# Swap by swap: a minibinder against a GspH/FimT family protein

The target was a GspH/FimT family protein from Rickettsiella.

Target sequence: MTLAFPVFKHLIVELRLFILTERISSTLDYARSEAIRRQHTVTICKSKDGKACSGSWNDGWIVLVSNSTLSLENATLLRVYSALSRGESLEWHGFRSDNYLQWHPDGSSSQNGRFIICIHSLSEKMIWFVKISQTGRGRIDKKNSKNADCNN

Starting binder sequence: MEEEEIELTEEERKFAEEVLEEYGGDTLEELLDFVERLDPGSFDGFDFFDEEGRREKYEEFRKFLKAALQVSKEKKQ

Here is the predicted structure of the unmutated complex.
């Protein structure tokens, strides 16, 4: 193998950021699609135990279907996503809540906001956004993330 | 064909160990699975290759991930 460690550090970090960003984007698409298909509210929230909304986004997140955000007792768990690796962070910054976001049966989102996906690892640092509008659709933004900081 | 053992230099092993310390074997397996499913011609999210060297660098990187996973399996014993 050729010794190109700085290039491989960058590749690893960029690939990992891409994978995490696509995982979030796919989660958003899935949640929206399920809200439309099931005709029920679908929630994505941070979760430490994979069962209830808790902890930090770095601990993982879950997708739930329910008739409201007030109670998880009757919610159906649709998907569970595991914790991030060390040096990786995920935050949701919504207009109304940093802890969860929801899709209505018509596919619209309960709020505007953005996910911030940051990797600071192997002496590399990269940040991308996934922005969500009230239409309920997300988009990846690599351009405006260059001025952002990783949340510590 | 993909089950051959990969020999590492001392420097390559140190680097593999650094990567494993940050990510662990499960995450590296995920990375390798992703890399092996990539379509090199439609790789929009990555600016790390020029066009002329892309396949060469892809193969070197894929081989490195396999080597790091080999180190990971050795350490689980």
């Amino acid at each position: 193998m050729t010794l190109a460690f700085p290039v491989f550090k960058h590749l690893i970090v960029e690939l990992r950021l891409f994978i995490l960003t696509e995982r979030i984007s796919s989660t958003l698409d899935y949640a929206r699609s399920e809200a439309i298909r099931r005709q029920h509210t679908v929630t994505i929230c941070k979760s430490k135990d994979g069962k209830a909304c808790s902890g930090s986004w770095n601990d993982g997140w879950i997708v739930l279907v329910s008739n409201s955000t007030l109670s998880l007792e009757n919610a159906t768990l649709l998907r569970v996503y595991s914790a991030l690796s060390r040096g990786e962070s995920l935050e949701w910054h919504g207009f109304r809540s940093d802890n969860y976001l929801q899709w209505h049966p018509d596919g619209s989102s309960s709020q505007n906001g953005r996910f911030i996906i940051c990797i600071h690892s192997l002496s590399e640092k990269m940040i991308w956004f996934v922005k969500i509008s009230q239409t309920g659709r997300g988009r990846i933004d690599k351009k405006n993330s260059k001025n952002a900081d990783c949340n510590n | 064909m993909e089950e051959e053992e990969i020999e590492l230099t001392e420097e390559e092993r140190k680097f593999a160990e650094e990567v494993l310390e940050e990510y662990g074997g499960d995450t590296l397996e995920e990375l390798l699975d992703f890399v092996e499913r990539l379509d090199p011609g439609s790789f929009d999210g990555f600016d790390f290759f020029d066009e002329e060297g892309r396949r060469e660098k892809y193969e070197e990187f894929r081989k490195f991930l396999k080597a790091a996973l080999q180190v990971s399996k050795e350490k689980k014993q």

Every structure and every effect on binding described here was computed by prediction rather than measured.

## Round 1: Phe34 to Leu and Phe64 to Met

The binder's Phe34, in helix 2, lay against target Leu15, Phe18 and Ile19, while its Phe64, in helix 3, met target Met1 and Phe8. Swapping both made predicted binding far worse, and the starting design remained the baseline. The variant could not be placed reliably on the target. Both replacements were still hydrophobic, which suggested that ring size or shape mattered at one site or both.

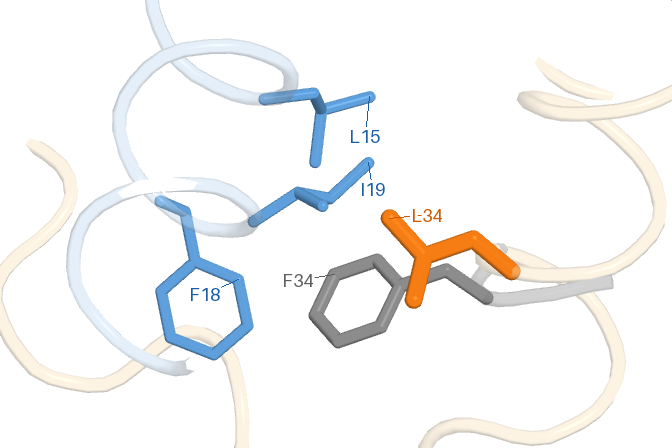
Phe34 to Leu beside target Leu15, Phe18 and Ile19, with the old side chain gray, the new one orange and target residues blue. Only one of the repeated predictions is pictured each time, with dashes for its possible hydrogen bonds; the text counts only contacts that most of the models share.

## Round 2: Leu8 to Arg and Phe48 to Tyr

Both binder residues sat in loops, Leu8 grazing target Met1 and Phe48 resting on target Leu11 and Glu14. Versus the baseline, the variant was predicted to bind about equally well, and it was not kept. Neither new residue held a lasting contact, so the Phe48 contacts appeared dispensable, though small gains along binder helix 1 may have compensated.

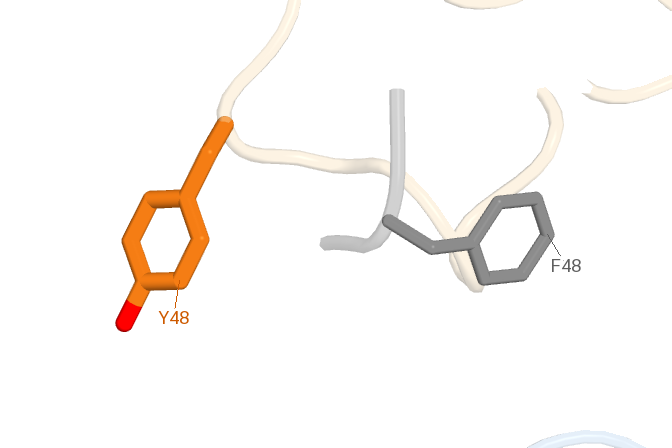
Phe48 to Tyr, with the old binder overlaid on the new pose and no target residue near enough to draw.

## Round 3: Phe15 to Leu and Phe61 to Leu

Binder Phe15, in helix 1, covered target Phe5, Phe8 and Lys9, and binder Phe61, in helix 3, covered target Phe8, Leu11, Ile12 and Leu15. The computed effect on binding was negative, and the baseline stood. Leucine kept the same partners at position 15 but scarcely reached the target from position 61. A poorly filled hydrophobic patch there was a plausible cause, though neither swap was tested alone.

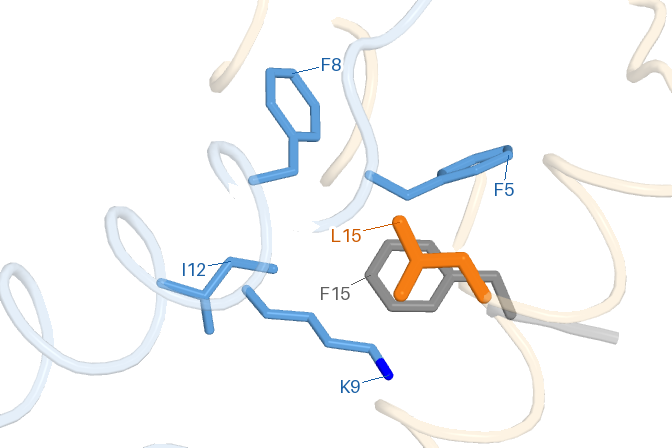
Phe15 to Leu with target Phe5, Phe8, Lys9 and Ile12.

## Round 4: Phe15 to Val and Gly45 to Phe

Here the binder's Phe15 was swapped along with loop residue Gly45, which only brushed target Glu14 and Lys142. The pair was unfavorable for predicted binding and was dropped. Val15 retained only target Phe5, while Phe45 reached target Leu11, Glu14, Leu15 and Phe18. The binder shifted, and its Val19 and Tyr23 left target Leu122. The added ring apparently did not repay these losses.

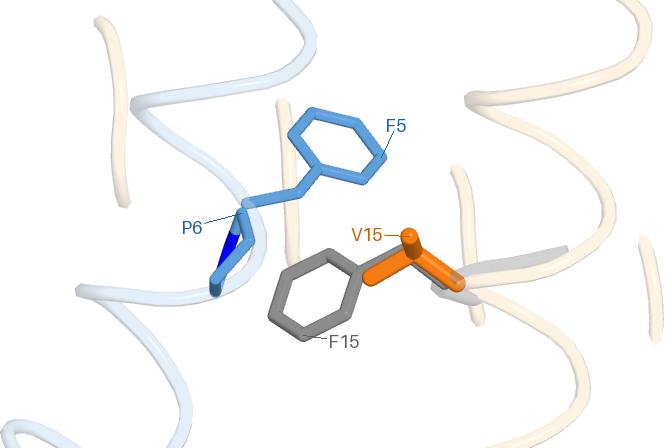
Phe15 to Val with target Phe5 and Pro6, the old binder overlaid on the new pose.

## Round 5: Glu11 to Leu and Val19 to Ile

In binder helix 1, Glu11 leaned on target Phe5, and Val19 on target Ile12 and Leu122. These swaps made the binder bind worse in the model, and were discarded. Leu11 kept its partner, but Ile19 traded target Leu122 for Lys9, and binder helix 2 lost polar links to target Ser85 and Arg16. The larger isoleucine may have disturbed a close fit.

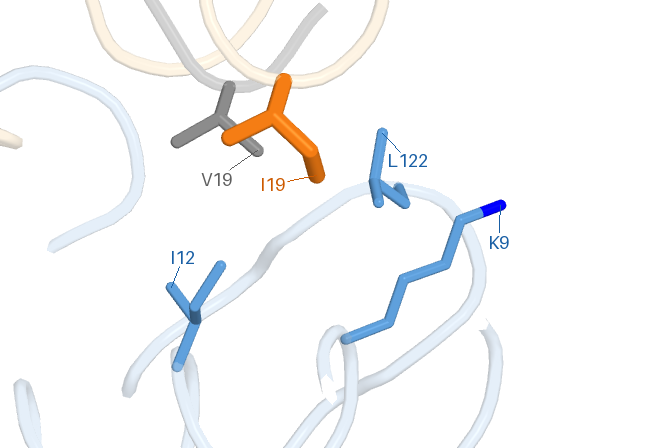
Val19 to Ile with target Lys9, Ile12 and Leu122.

## Round 6: Phe46 to Ile and Phe49 to Met

On a binder loop, Phe46 touched target Glu14, Leu15 and Phe18, and Phe49 touched target Leu11. Replacing both left predicted binding about where it was, and the baseline was retained. Ile46 exchanged target Phe18 for Leu11, which Met49 only skimmed. The loop seemed able to settle around other hydrophobic shapes.

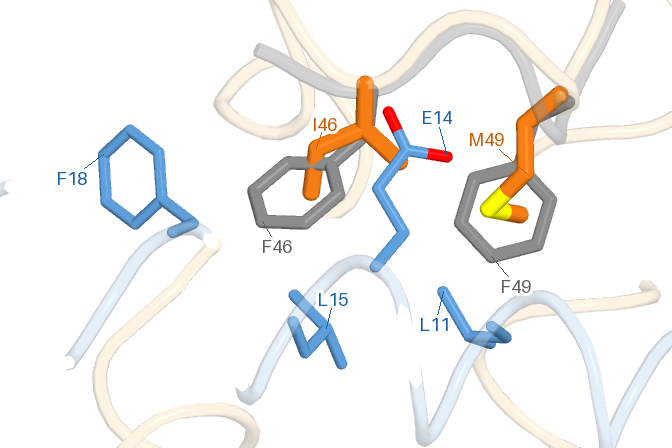
Phe46 to Ile and Phe49 to Met with target Leu11, Glu14, Leu15 and Phe18.

## Round 7: Glu11 to Lys and Phe64 to Gly

These swaps reversed the charge of binder Glu11, beside target Phe5, and removed the binder ring lying on target Met1 and Phe8. Versus the baseline, the variant was predicted to be the weaker binder, and it was set aside. Lys11 found no regular partner, and Gly64 hardly met target Phe8. Glycine could have both left a cavity and loosened helix 3.

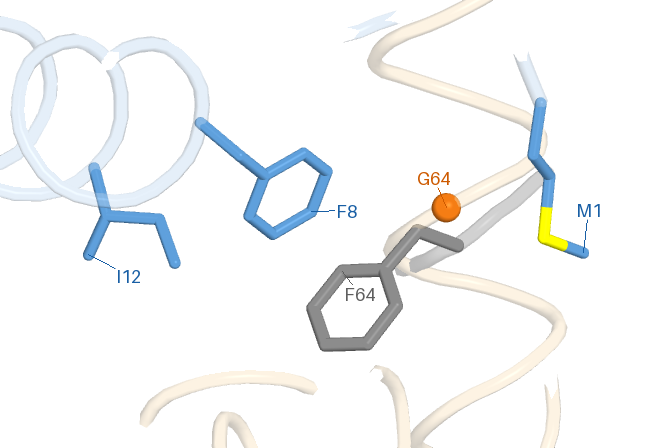
Phe64 to Gly with target Met1, Phe8 and Ile12.

## Round 8: Leu8 to Tyr and Glu22 to Leu

Binder Leu8 was marginal to the interface, whereas Glu22, in helix 1, hydrogen-bonded to target Ser121 and lay against target Leu122. The modelled effect on binding was negative, so neither swap was kept. Tyr8 made no persistent contact. Leu22 preserved the packing but could not form the hydrogen bond, and nearby links to target Lys9 and Arg86 also vanished. This edge probably preferred a polar partner.

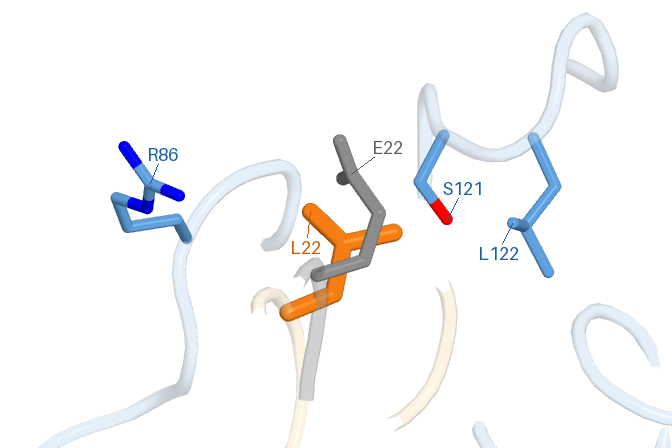
Glu22 to Leu with target Arg86, Ser121 and Leu122.

## Round 9: Glu21 to Gln and Ala67 to Trp

Binder Glu21, in helix 1, made a backbone hydrogen bond to target Arg86, and Ala67, in helix 3, grazed target Met1. The pair was predicted to be unfavorable for binding and was not adopted. Gln21 kept the bond, and Trp67 had no stable partner on the target. The contacts did not explain the decline.

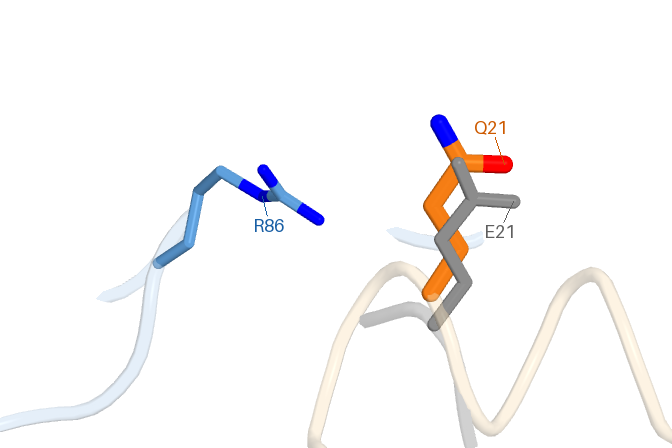
Glu21 to Gln with target Arg86.

## Round 10: Glu11 to His and Glu21 to Trp

Two binder glutamates, next to target Phe5 and Arg86 respectively, became rings. The variant was expected to bind much as before, and the baseline stayed. His11 still met target Phe5. Trp21 kept the backbone bond, which needs no particular side chain, and also lay against target Arg86. The loss of binder Glu18's salt bridge to target Lys9 may have offset that gain.

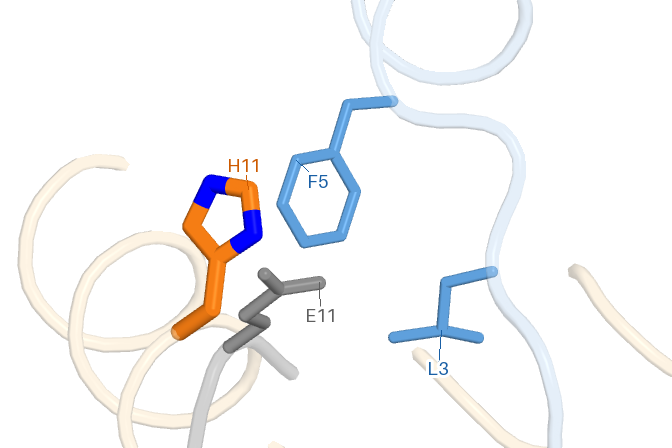
Glu11 to His with target Leu3 and Phe5.

## Round 11: Phe49 to Ile and Glu60 to Leu

Binder Phe49 rested on target Leu11, and Glu60, in helix 3, hydrogen-bonded to target Thr2. Swapping them worsened predicted binding, and both were left as they had been. Ile49 drifted out of contact, while Leu60 gave up the bond to rest on target Phe8. The new hydrophobic contact seemed too little to cover the losses.

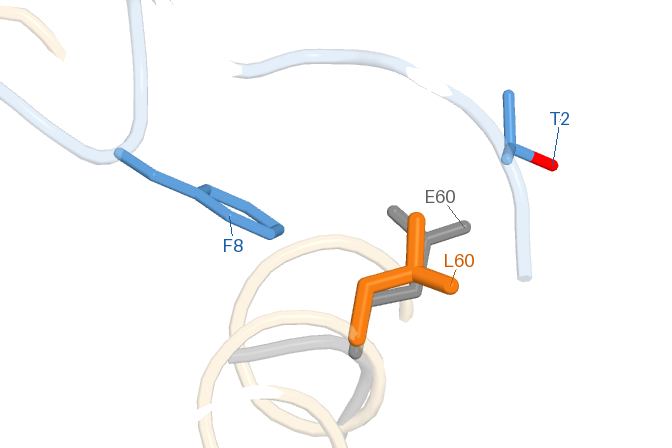
Glu60 to Leu with target Thr2 and Phe8.

## Round 12: Phe46 to Ile and Phe61 to Val

The binder's loop ring over target Glu14, Leu15 and Phe18 was swapped together with its helix 3 ring over target Phe8, Leu11, Ile12 and Leu15. Versus the baseline, predicted binding was far weaker, and the variant was dropped. Ile46 held only target Phe18, and Val61 only target Leu11. Since Ile46 had been tolerated in round 6, suspicion fell on position 61, where valine retreated from the patch as leucine had.

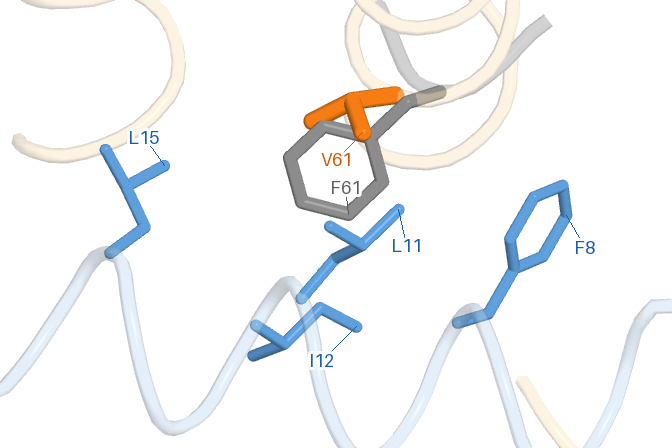
Phe61 to Val with target Phe8, Leu11, Ile12 and Leu15.

## Round 13: Tyr23 to Asn and Asp47 to Ile

Binder Tyr23, in helix 1, touched target Ile12, Ser85, Ser121 and Leu122 and hydrogen-bonded to that Ser121. Loop residue Asp47 brushed target Glu14. The computed effect on binding was positive, and this variant became the baseline.

Asn23 hydrogen-bonded to target Arg16 and Ser121, while Ile47 met target His10 and made a backbone bond to target Glu14. Binder Glu22 switched its bond to the backbone of target Leu122, and helix 2 lost its polar links to target Ser85 and Arg16. A compact amide may have suited this polar spot, and removing Asp47 may have eased repulsion from target Glu14. Their shares could not be separated.

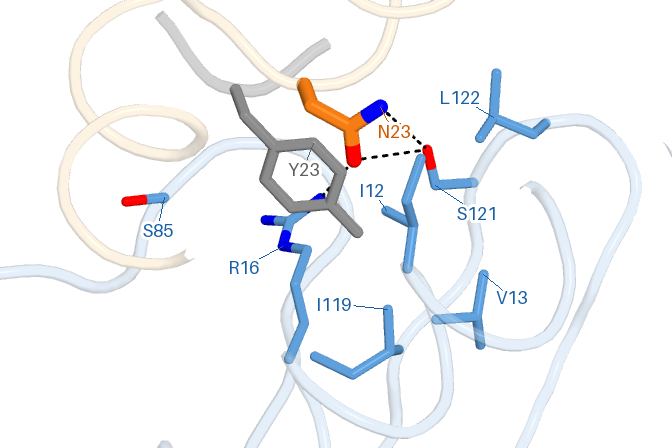
Tyr23 to Asn amid target Ile12, Val13, Arg16, Ser85, Ile119, Ser121 and Leu122.

## Round 14: Val19 to Ile and Glu22 to Gly

Binder Val19 lay on target Ile12 and Leu122, and Glu22 both touched that leucine and bonded to its backbone. The pair was strongly unfavorable for predicted binding and was discarded. Ile19 kept both partners, but Gly22 lost its hold, and binder Asn23 lost its bond to target Ser121. The polar network probably unravelled, perhaps helped by glycine's flexibility.

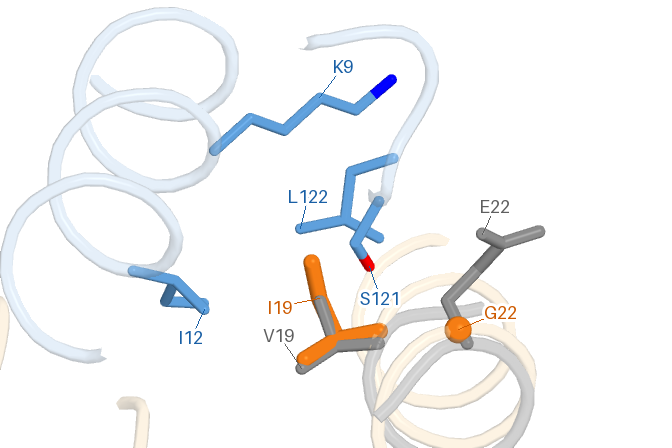
Glu22 to Gly and Val19 to Ile with target Lys9, Ile12, Ser121 and Leu122.

## Round 15: Asn23 to Ile and Leu31 to Gln

Binder Asn23 bonded to target Arg16 and Ser121, while Leu31, in helix 2, nestled against target Ile12, Leu15 and Arg16. The swaps made the binder bind worse by prediction, and the baseline held. Ile23 merely leaned on target Arg16, and Gln31 kept only target Leu15. Each seemed mismatched, one nonpolar among hydrogen-bonding groups and the other polar on a hydrophobic surface.

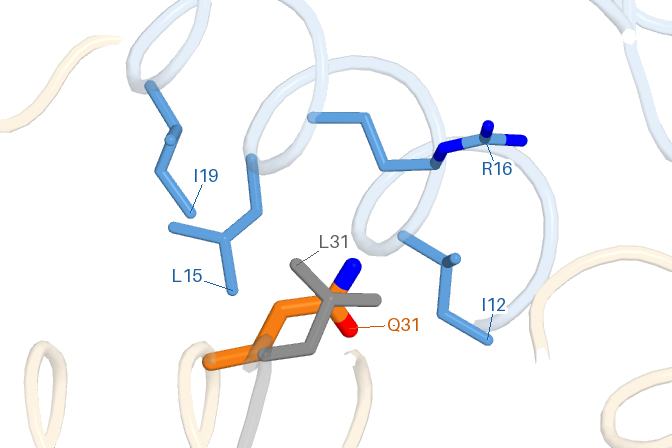
Leu31 to Gln with target Ile12, Leu15, Arg16 and Ile19.

## Round 16: Glu12 to Pro and Leu31 to Lys

Binder Leu31 was swapped again, this time with Glu12, which touched target Met1 and Phe5 from helix 1. Predicted binding fell sharply, and the variant was dropped. No dependable pose emerged. Proline could have distorted the helix, and lysine would have brought a positive charge to hydrophobic residues beside target Arg16; either might have sufficed.

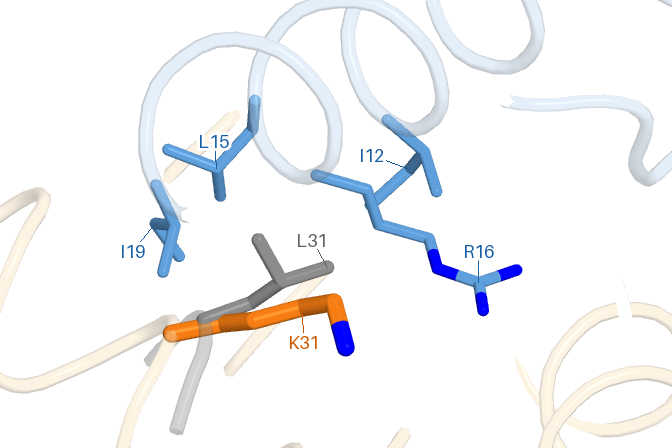
Leu31 to Lys with target Ile12, Leu15, Arg16 and Ile19.

## Round 17: Glu11 to Lys and Glu30 to His

Binder Glu11 now only skimmed target Thr2 and Phe5, and Glu30, in helix 2, formed a salt bridge with target Arg23. Versus the baseline, the variant was predicted to be an equally good binder, and it was not kept. Lys11 stayed peripheral and His30 rested on target Ile19, while binder helix 1 traded contacts with target Leu122 for ones with Lys9. The original salt bridge appeared replaceable.

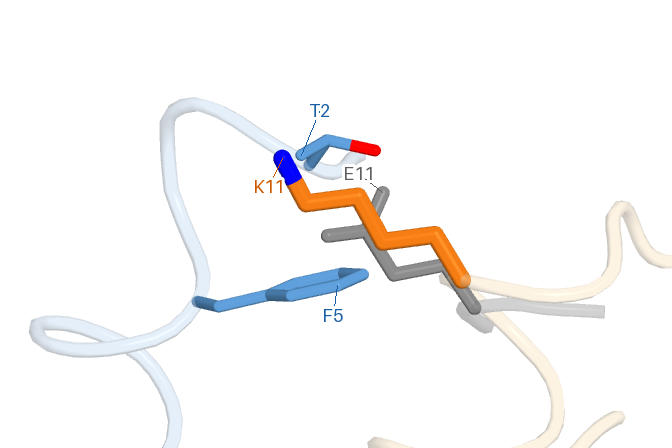
Glu11 to Lys with target Thr2 and Phe5.

## Round 18: Gly53 to Ser and Lys57 to Leu

In binder helix 3, Gly53 had no regular target partner and Lys57 just reached target Phe8. The modelled effect on binding was positive, and both swaps entered the baseline. Leu57 settled against target Val7, Phe8 and Leu11, plausibly extending the hydrophobic surface formed by binder Phe61 and Phe64. Ser53 remained out of contact, though it may have steadied the helix.

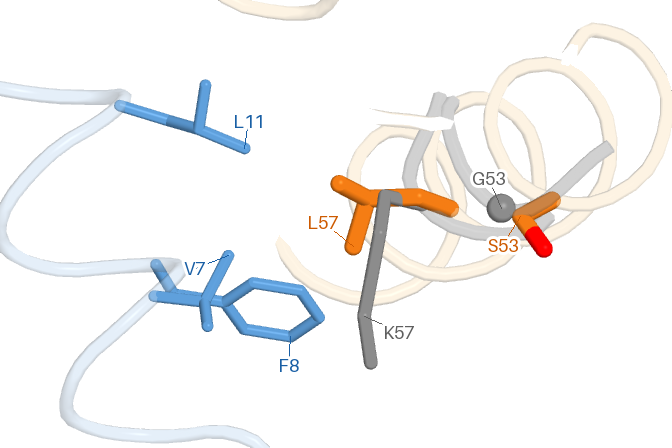
Lys57 to Leu and Gly53 to Ser with target Val7, Phe8 and Leu11.

## Round 19: Glu12 to Met and Gly24 to Trp

Binder Glu12 touched target Met1 and Phe5, and Gly24, in the loop after helix 1, grazed target Arg86. The pair was highly unfavorable for predicted binding, and the baseline stood. Met12 lost contact. Trp24 reached target Arg16, Ile119 and Ser121, bonding to the serine, but helix 1 lost packing on target Lys9, Ile12 and Leu122. The bulky ring may have displaced the helix or strained a turn that needed glycine.

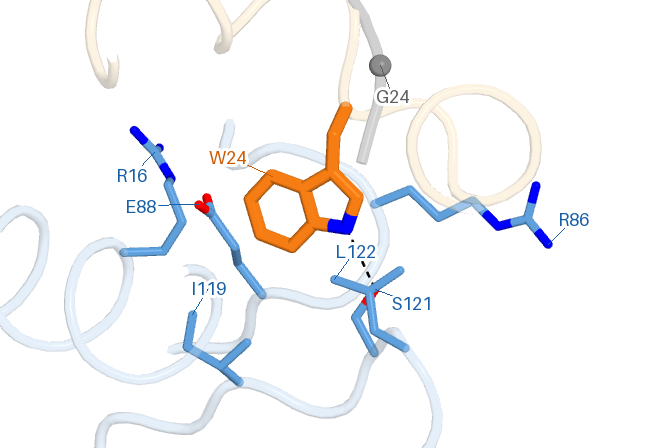
Gly24 to Trp with target Arg16, Arg86, Glu88, Ile119, Ser121 and Leu122.

## What the target wants from a binder

The best design came from round 18 and carried Tyr23 to Asn, Asp47 to Ile, Gly53 to Ser and Lys57 to Leu. It was predicted to bind far better than the start, with a confidently modelled interface.

Final binder sequence: MEEEEIELTEEERKFAEEVLEENGGDTLEELLDFVERLDPGSFDGFIFFDEESRRELYEEFRKFLKAALQVSKEKKQ

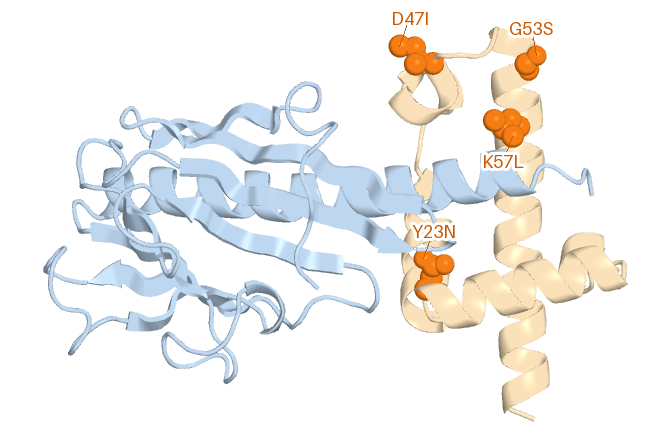
The final complex, with the target pale blue, the binder pale orange and side chains that differ from the start as orange spheres.

The predictions favored broad hydrophobic cover of the target's helical face, from Phe5 to Ile19. The binder supplied it with rings at Phe15, Phe34, Phe61 and Phe64 and aliphatic side chains at Val19, Leu31 and Leu57. At the edge formed by target Arg16, Ser121 and Leu122, they favored hydrogen-bonding partners, namely binder Glu22 and Asn23. Binder positions 11, 30, 46 and 48 appeared more forgiving, and the contacts of Ile47 did not persist in the final model.

The predictions argued against shrinking those four rings, making binder position 31 polar, removing the polar groups at 22 and 23, putting glycine or proline into the contacting helices, and adding bulk at 19 or 24. Because the swaps came in pairs, each of these assignments remained an inference. New contacts were not enough on their own: the large rings at binder positions 24 and 45 gained several, yet those variants lost established packing and were predicted to bind worse.